The target was an interleukin 17-like protein from the common carp, Cyprinus carpio, possibly a single domain of it. Its site took in a helical stretch, the loop that follows, and neighbouring strands.

Target sequence: MLLISGLSSADYKCSTCNCTAAEFQSVAINLGIPILNKGISKTSLSPWTYDCAVDIDRIPMFICNAVCDKSCIKLVHAKPAGIKVRINTFRRYPCSNGSYRLSKEDYNLIVGCTCII

The binder was a 118-residue nanobody (VHH), numbered here sequentially along the chain and not by an antibody scheme.

Starting sequence: QVQLQESGGGLVQPGGSLRLSCIASGRTSDVDAYGWFRQVPGKERTFVSGIRLDGDIRYYVNSVKGRFTISRDRAKNTVYLQMNSLKPEDTAVYYCAAIEVGEPIIYWGQGTQVTVSS

Co-folded model of the target and the binder:
Amino acid sequence: MLLISGLSSADYKCSTCNCTAAEFQSVAINLGIPILNKGISKTSLSPWTYDCAVDIDRIPMFICNAVCDKSCIKLVHAKPAGIKVRINTFRRYPCSNGSYRLSKEDYNLIVGCTCII
Amino acid sequence: QVQLQESGGGLVQPGGSLRLSCIASGRTSDVDAYGWFRQVPGKERTFVSGIRLDGDIRYYVNSVKGRFTISRDRAKNTVYLQMNSLKPEDTAVYYCAAIEVGEPIIYWGQGTQVTVSS
């Protein structure tokens, strides 16, 4: 994940209340989760759309989760299920000196949908 | 090297509307997203709205959802922020940003002042 590798140097700086707002925003915006499976979201047998959220205190600032359609195409006995990938996210907390520190949080990202029986 | 030029700021009454424009020029083919940020003196520059060019995915902070709309004109390399139902707390300098995720690089415009006051 670009988030983990891109954060490692910033994480070291920010672990001791030494991350500025500008540094945080640069990393949070530039490490957004790409919509990697958009090309097949409409042609999948379990189609999906995306629900995108913004959290200004999180890296990545932007997360889009797949939201499965209600039923599978041409597979009447199957039901849609989200494909989950666990990723690391980071949340900033203000420090008394006007800088920030980061705390690691797990996040279950839904990257697409598949049909299951 | 991306250059950004904002326009459309001004003074409006509460409940009024403004449309901000941001014209992008230079090496824009590597830009992955455009965004609008705002800054009140003494505070950090904060995200308002963004658009990712792969699929035109739009993002808004909660405080502006339903009131602000980001859009773009691909042919003119221009990004817009339509601001409706403006409140005094929307008063800020608004900055356009161009984002290259892979590098990562953020290019900023010079800003345009928006003032919401009766």
């Amino acid at each position: 994940m670009l988030l983990i590798s891109g954060l490692s140097s910033a994480d070291y700086k920010c672990s001791t209340c030494n991350c500025t707002a500008a540094e945080f925003q640069s990393v949070a915006i530039n490490l957004g989760i790409p919509i990697l499976n958009k090309g097949i979201s409409k042609t999948s047998l379990s189609p999906w759309t995306y629900d995108c959220a913004v959290d200004i205190d999180r890296i990545p600032m932007f997360i889009c989760n797949a939201v499965c359609d209600k039923s599978c195409i041409k597979l009447v006995h199957a039901k849609p299920a989200g494909i989950k990938v666990r990723i690391n996210t980071f949340r900033r907390y203000p420090c008394s000196n006007g800088s920030y520190r980061l705390s690691k949080e797990d996040y279950n990202l839904i990257v697409g949908c598949t049909c299951i029986i | 090297q991306v250059q950004l030029q904002e326009s459309g700021g001004g003074l409006v009454q509460p409940g009024g509307s403004l449309r901000l424009s941001c014209i992008a020029s230079g090496r824009t083919s590597d830009v992955d997203a455009y965004g609008w940020f705002r800054q009140v003196p003494g505070k950090e520059r904060t995200f308002v709205s963004g658009i990712r060019l792969d699929g035109d995915i739009r993002y808004y902070v909660n405080s502006v959802k339903g009131r602000f709309t980001i859009s773009r004109d691909r042919a003119k390399n221009t990004v817009y922020l339509q601001m409706n139902s403006l409140k005094p707390e929307d008063t800020a300098v608004y900055y356009c940003a161009a984002i290259e995720v892979g590098e990562p690089i953020i290019y900023w415009g010079q800003g345009t002042q928006v003032t919401v006051s009766s």

Every structure and binding outcome below was computed, and none was measured. Each step was compared with the parent sequence, meaning the best design up to that point. Swapped residues always belong to the binder. At the outset, the model could not place the nanobody reliably on the target.

The first step put threonine in place of Ile57 in CDR2 and, in CDR3, phenylalanine in place of Val101, tyrosine in place of Pro104 and aspartate in place of Ile106. The combination ranked worse. Neither version had a dependable binding position, so the contacts offered no explanation.

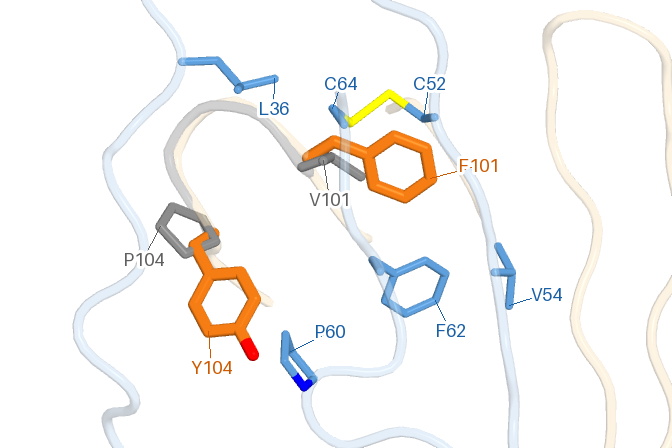
Phe101 and Tyr104 near target Val54, Phe62 and Cys64, with the old binder laid onto the new pose, old side chains gray, new ones orange and target residues blue. Here and below, any dashes link polar atoms that lie close in one sampled model; only those that persist from model to model count as bonds in the text.

Aspartate in place of Glu100 was disfavored by the calculation. This kept the charge in CDR3 while shortening its reach, but with the placement still uncertain, no particular interaction could be blamed.

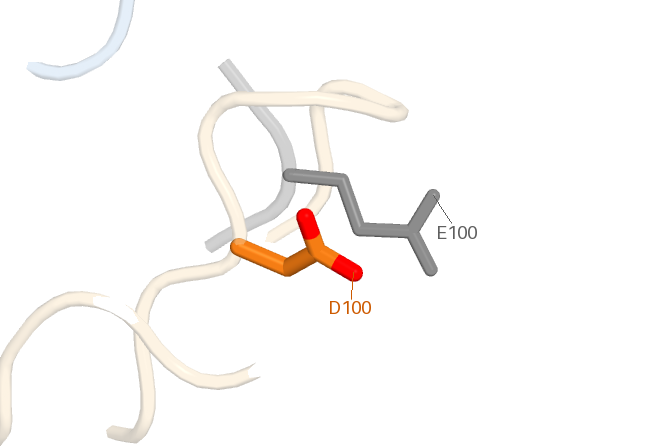
Aspartate in place of Glu100, with no target residue close enough to draw.

Next came asparagine in place of Tyr59, proline in place of Ile99, arginine in place of Glu100 and alanine in place of Val101, together a predicted loss. The swaps removed hydrophobic surface from CDR2 and CDR3, though the complex remained too poorly defined to show whether that mattered.

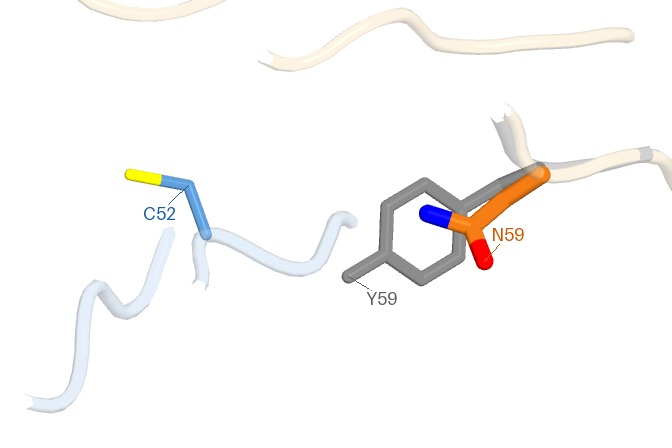
Asparagine in place of Tyr59 near target Cys52, with the old binder laid onto the new pose.

With glutamine in place of Tyr59, predicted affinity was lower. A flexible, polar side chain at this CDR2 position left the docking unresolved, and the starting sequence remained the parent.

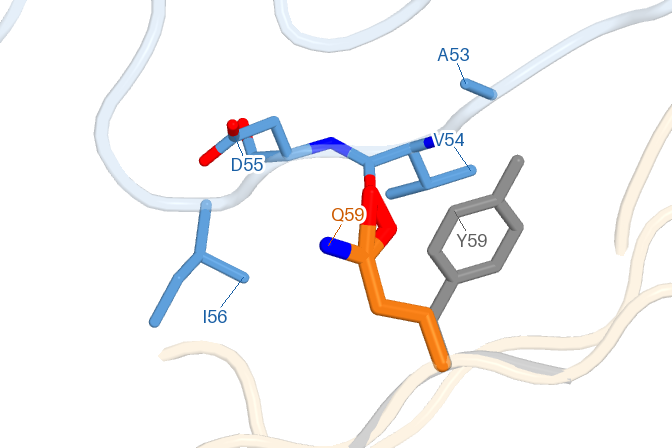
Glutamine in place of Tyr59 near target Ala53, Val54, Asp55 and Ile56, with the old binder laid onto the new pose.

Phenylalanine in place of Tyr59 gave a large predicted gain and was carried forward. The nanobody now had a well-defined position, with the ring resting against the target's Pro34, Cys52, Val54, Phe62 and Cys64. Only a hydroxyl had been removed. Burying a hydroxyl without a hydrogen-bond partner is costly, so this nonpolar patch probably suited the plain ring better.

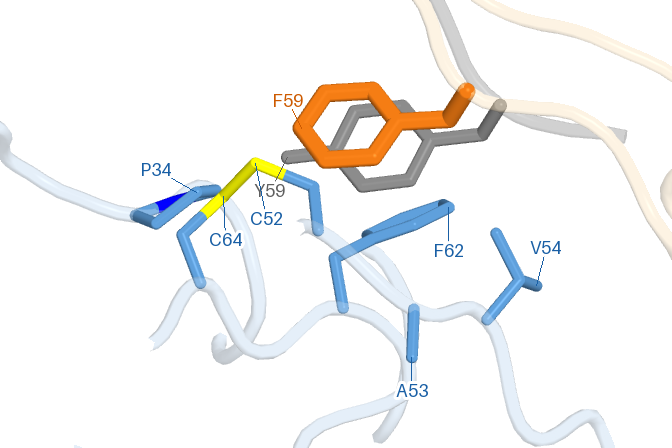
Phenylalanine in place of Tyr59 among target Pro34, Cys52, Ala53, Val54, Phe62 and Cys64.

Isoleucine in place of Phe59 ranked far worse. The ring's contacts disappeared along with any reliable placement. Being hydrophobic was apparently not enough, since a smaller, branched side chain may not cover the patch as a flat ring does.

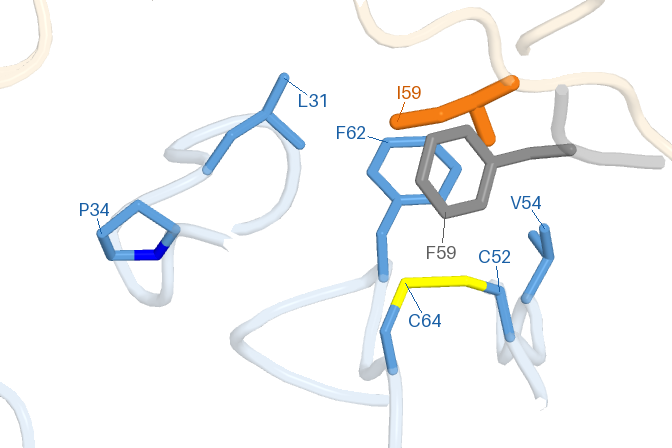
Isoleucine in place of Phe59 near target Pro34, Cys52, Val54, Phe62 and Cys64.

Aspartate in place of Ile57 was predicted to destabilize the complex severely. The isoleucine had lain against the target's Leu36, and without it the binding position became uncertain. Putting a charge beside that nonpolar surface was the likely cost.

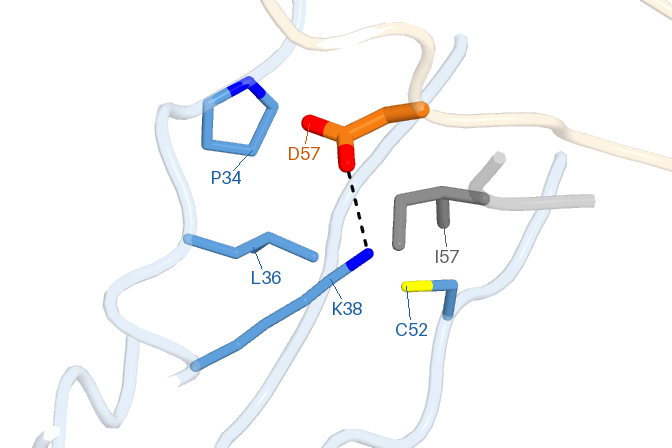
Aspartate in place of Ile57 near target Pro34, Leu36, Lys38 and Cys52.

Tyrosine in place of Pro104, this time alone, was strongly disfavored by the calculation. Proline had sat against the target's Asn30, whereas the variant could not be docked with confidence. The bulky ring may have fitted poorly there or altered the shape of CDR3.

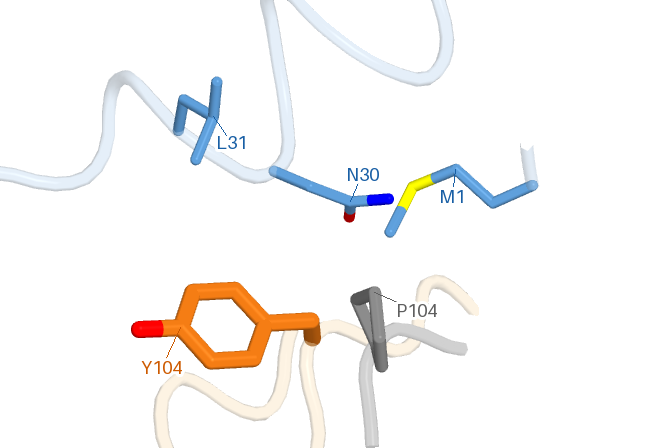
Tyrosine in place of Pro104 near target Met1, Asn30 and Leu31.

Predicted affinity was higher with phenylalanine in place of Ala33, and this design became the parent sequence. The small CDR1 alanine had only grazed the target's Ile33. The ring leaned on both that residue and target Phe62, plausibly extending the hydrophobic contact around binder Phe59.

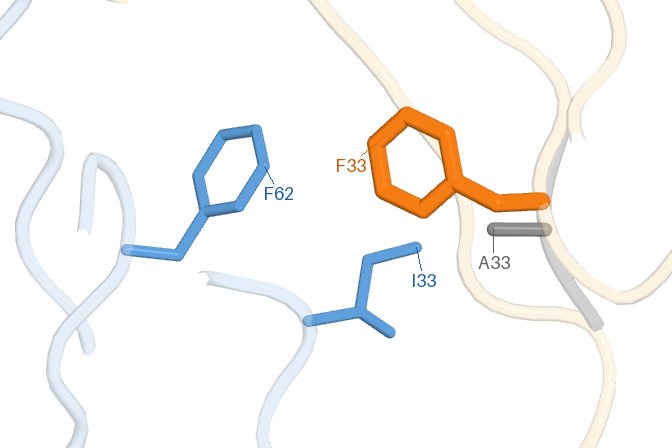
Phenylalanine in place of Ala33 beside target Ile33 and Phe62.

Serine in place of Gly55 ranked about the same and was not kept. A glancing contact between CDR2 and the target's Lys38 became a backbone hydrogen bond. Such bonds compete with water, which may explain why it brought no clear advantage.

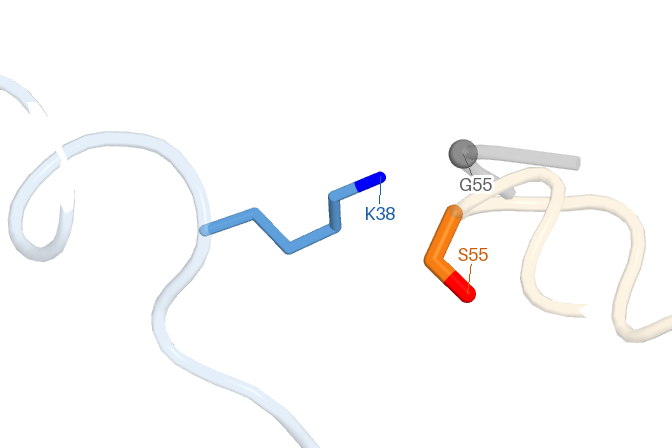
Serine in place of Gly55 beside target Lys38.

The following step combined leucine in place of Phe33, aspartate in place of Gly55, tryptophan in place of Phe59 and phenylalanine in place of Pro104, for a predicted loss. Asp55 formed a salt bridge with target Lys38, and Phe104 met target Ser26 and Asn30. However, Leu33 lost target Phe62 and only brushed Ile33, Trp59 lost target Cys64, and binder Ile99 came away from target Ile33. The poorer central packing may have outweighed the additions, but no single swap could be held responsible.

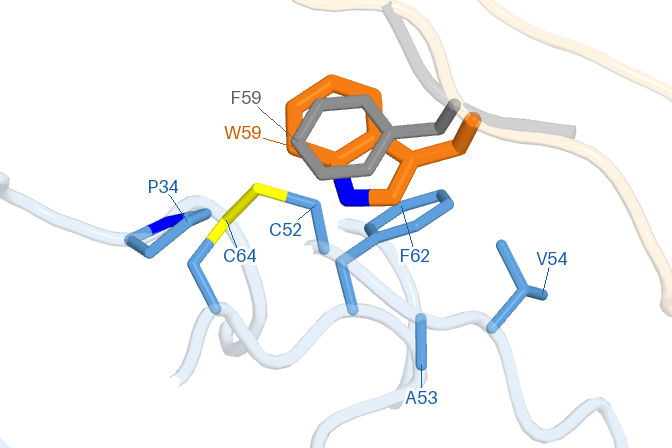
Tryptophan in place of Phe59 among target Pro34, Cys52, Ala53, Val54, Phe62 and Cys64.

Glutamate in place of Arg52 was favored by the calculation and joined the parent sequence. The CDR2 arginine had pressed against target Ile33 and hydrogen-bonded to the backbone of Pro34, while glutamate made only light contact with either. Meanwhile, binder Gly102 and Glu103 gained backbone hydrogen bonds to target Asn30. The benefit may therefore have been indirect, with the loss of arginine letting CDR3 settle against the helix.

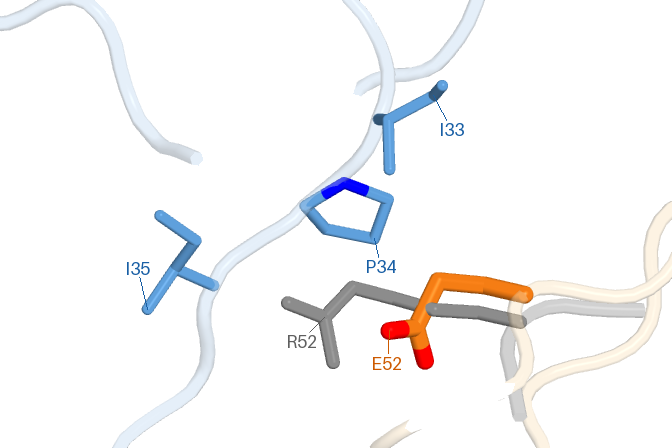
Glutamate in place of Arg52 near target Ile33, Pro34 and Ile35.

Restoring tyrosine in place of Phe59 made predicted affinity far lower. The contacts with the target's hydrophobic patch gave way to an uncertain placement, despite the improvements at binder positions 33 and 52. This strengthened the inference that the patch accommodated a hydroxyl poorly.

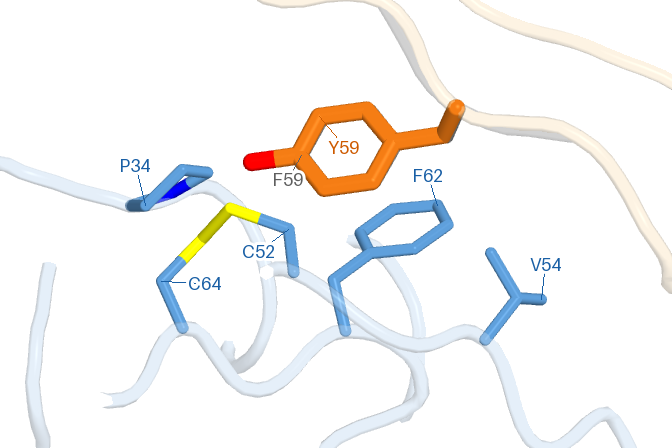
Tyrosine in place of Phe59 near target Pro34, Val54, Phe62 and Cys64, with the variant laid onto the earlier design's pose.

Tryptophan in place of Phe59, leucine in place of Ile99, leucine in place of Glu100 and serine in place of Gly102 together ranked far worse. Trp59 and Leu99 kept their predecessors' partners, but Leu100 and Ser102 had no lasting target contact, and the backbone bond from position 102 to target Asn30 vanished. Binder Gly55 also lost the backbone bond it had in the parent to target Lys38, and Val101 left target Ile33. A disturbed CDR3 was one plausible cause, though the swaps were not separated.

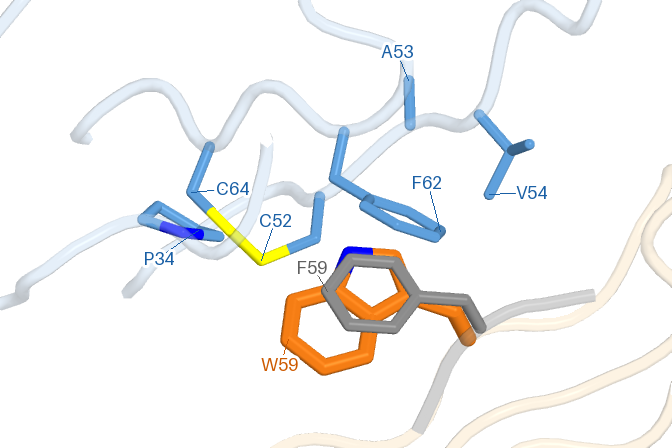
Tryptophan in place of Phe59, with target Pro34, Cys52, Val54, Phe62 and Cys64 around it.

Glutamate in place of Asp54 left predicted affinity essentially unchanged, so the parent stood. Neither acid engaged the target consistently from this CDR2 position, which fitted the neutral result.

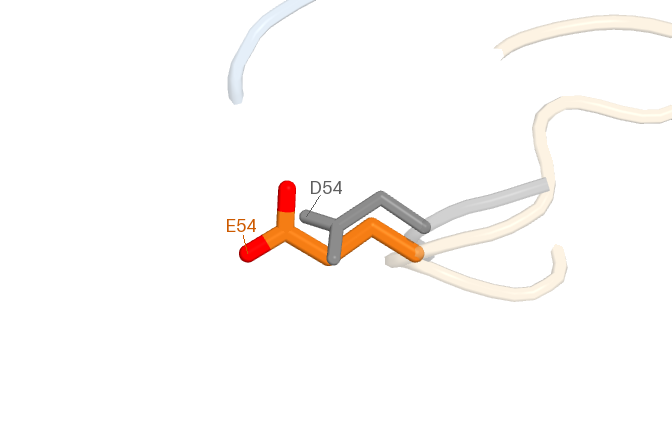
Glutamate in place of Asp54, with no target residue near enough to show.

Arginine in place of Gly55 produced a large predicted loss. The backbone bond to target Lys38 disappeared, and arginine merely skimmed target Cys52 and Ala53. The whole binder shifted, pulling Phe59 off target Cys64. Since serine had been tolerated, the likely trouble was arginine's length or its positive charge near the lysine.

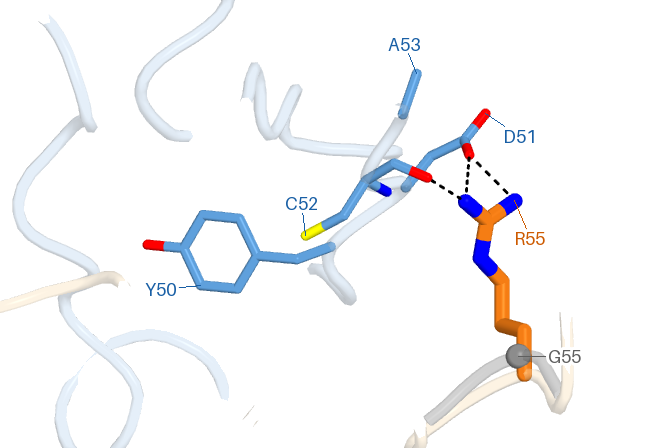
Arginine in place of Gly55 near target Tyr50, Asp51, Cys52 and Ala53, with the old binder laid onto the new pose.

Another step brought aspartate in place of Gly55, aspartate in place of Glu100, asparagine in place of Gly102 and serine in place of Pro104. It ranked about level with the parent, which was retained. Asp55 kept the backbone bond to target Lys38 and added packing against it, while Asp100 still just brushed target Asn30. Binder positions 102 and 103 lost their bonds to Asn30, and position 104 lost its backbone bond to target Ser26. Gains and losses may have cancelled.

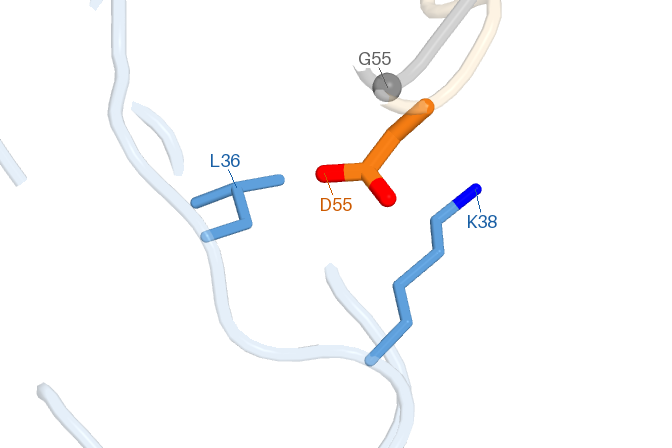
Aspartate in place of Gly55 beside target Leu36 and Lys38.

Histidine in place of Glu100 made no clear difference to the calculation and was set aside. A faint contact with target Asn30 became a backbone hydrogen bond, but as with Ser55, a new bond did not translate into a predicted gain.

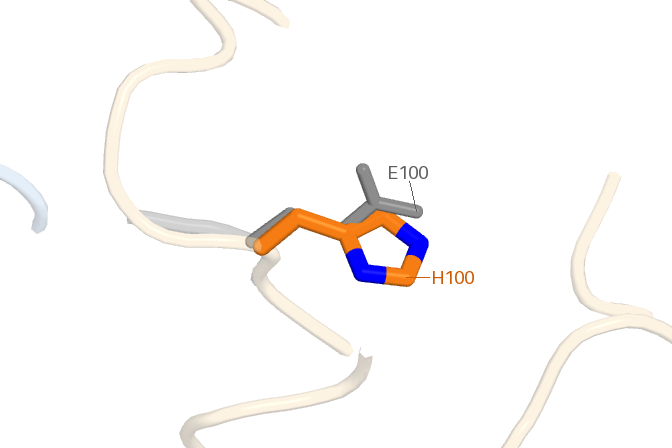
Histidine in place of Glu100, with no target residue close enough to appear.

Tyrosine in place of Glu52, tyrosine in place of Val101, lysine in place of Pro104 and threonine in place of Ile106 were together predicted to stabilize the complex, and all were kept. Tyr52 lay firmly against target Ile33 and Leu36, and Tyr101 traded target Ile33 for Asn30 and Gly32. Lys104 rested on target Asn30, replacing proline's backbone bond to Ser26. Where isoleucine had made only light contact, Thr106 met target Ile29 and hydrogen-bonded to Asn30.

The rest of the interface adjusted too. Binder Phe37 gained target Gln25, Ile57 gained Cys52, and Phe59 exchanged Pro34 for Ile33. Binder Phe33 lost target Ile33, and Gly55 lost its bond to Lys38. Closer coverage of the helix and adjoining loop probably helped, but the credit belonged to the group.

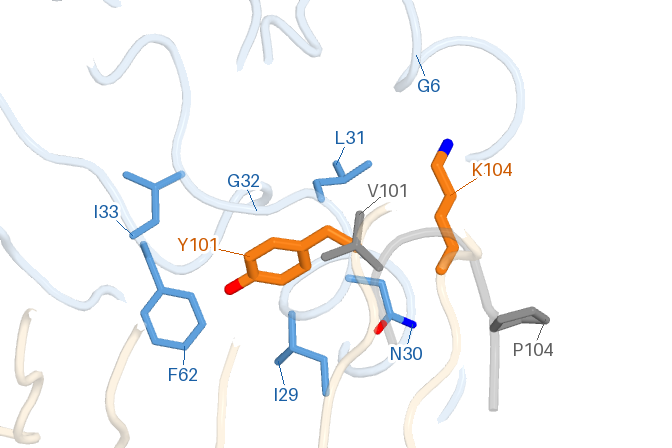
Tyrosine in place of Val101 and lysine in place of Pro104 near target Ile29, Asn30, Leu31, Gly32 and Ile33.

That design was the best overall, ranking far better than the start and giving a confidently modelled interface. It differed from the start by Phe33, Tyr52, Phe59, Tyr101, Lys104 and Thr106.

Final sequence: QVQLQESGGGLVQPGGSLRLSCIASGRTSDVDFYGWFRQVPGKERTFVSGIYLDGDIRFYVNSVKGRFTISRDRAKNTVYLQMNSLKPEDTAVYYCAAIEYGEKITYWGQGTQVTVSS

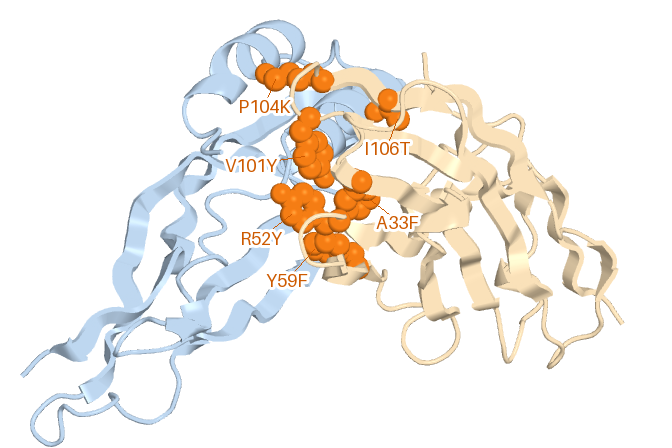
The whole final complex, with the target pale blue, the binder pale orange and side chains that differ from the start as orange spheres.

Above all, the predictions favored phenylalanine at binder position 59, covering the target's Ile33, Cys52, Ala53, Val54, Phe62 and Cys64. Around it they favored an aromatic ring at 33 against target Phe62 and a nonpolar side chain at 57 near target Cys52. Along the helix, the best model used binder Ile99, Tyr101, Lys104 and Thr106 to surround target Asn30, with Ile99 and Thr106 also covering Ile29. Tyr52 covered the adjoining loop, though it and the new CDR3 residues were supported only as a set.

The unchanged framework also took part. Binder Phe47 met target Val54, Met61 and Phe62, Phe37 met Gln25 and Ile29, Glu44 formed a salt bridge with Arg92, and Arg45 made a backbone bond to Gln25.

The predictions argued against tyrosine or isoleucine at binder position 59, aspartate at 57, arginine at 52 or 55, and tyrosine at 104. Extra hydrogen bonds from positions 55 and 100 earned little, and the clearest predicted gains from adding contact came from fitting aromatic rings to the target's hydrophobic patch.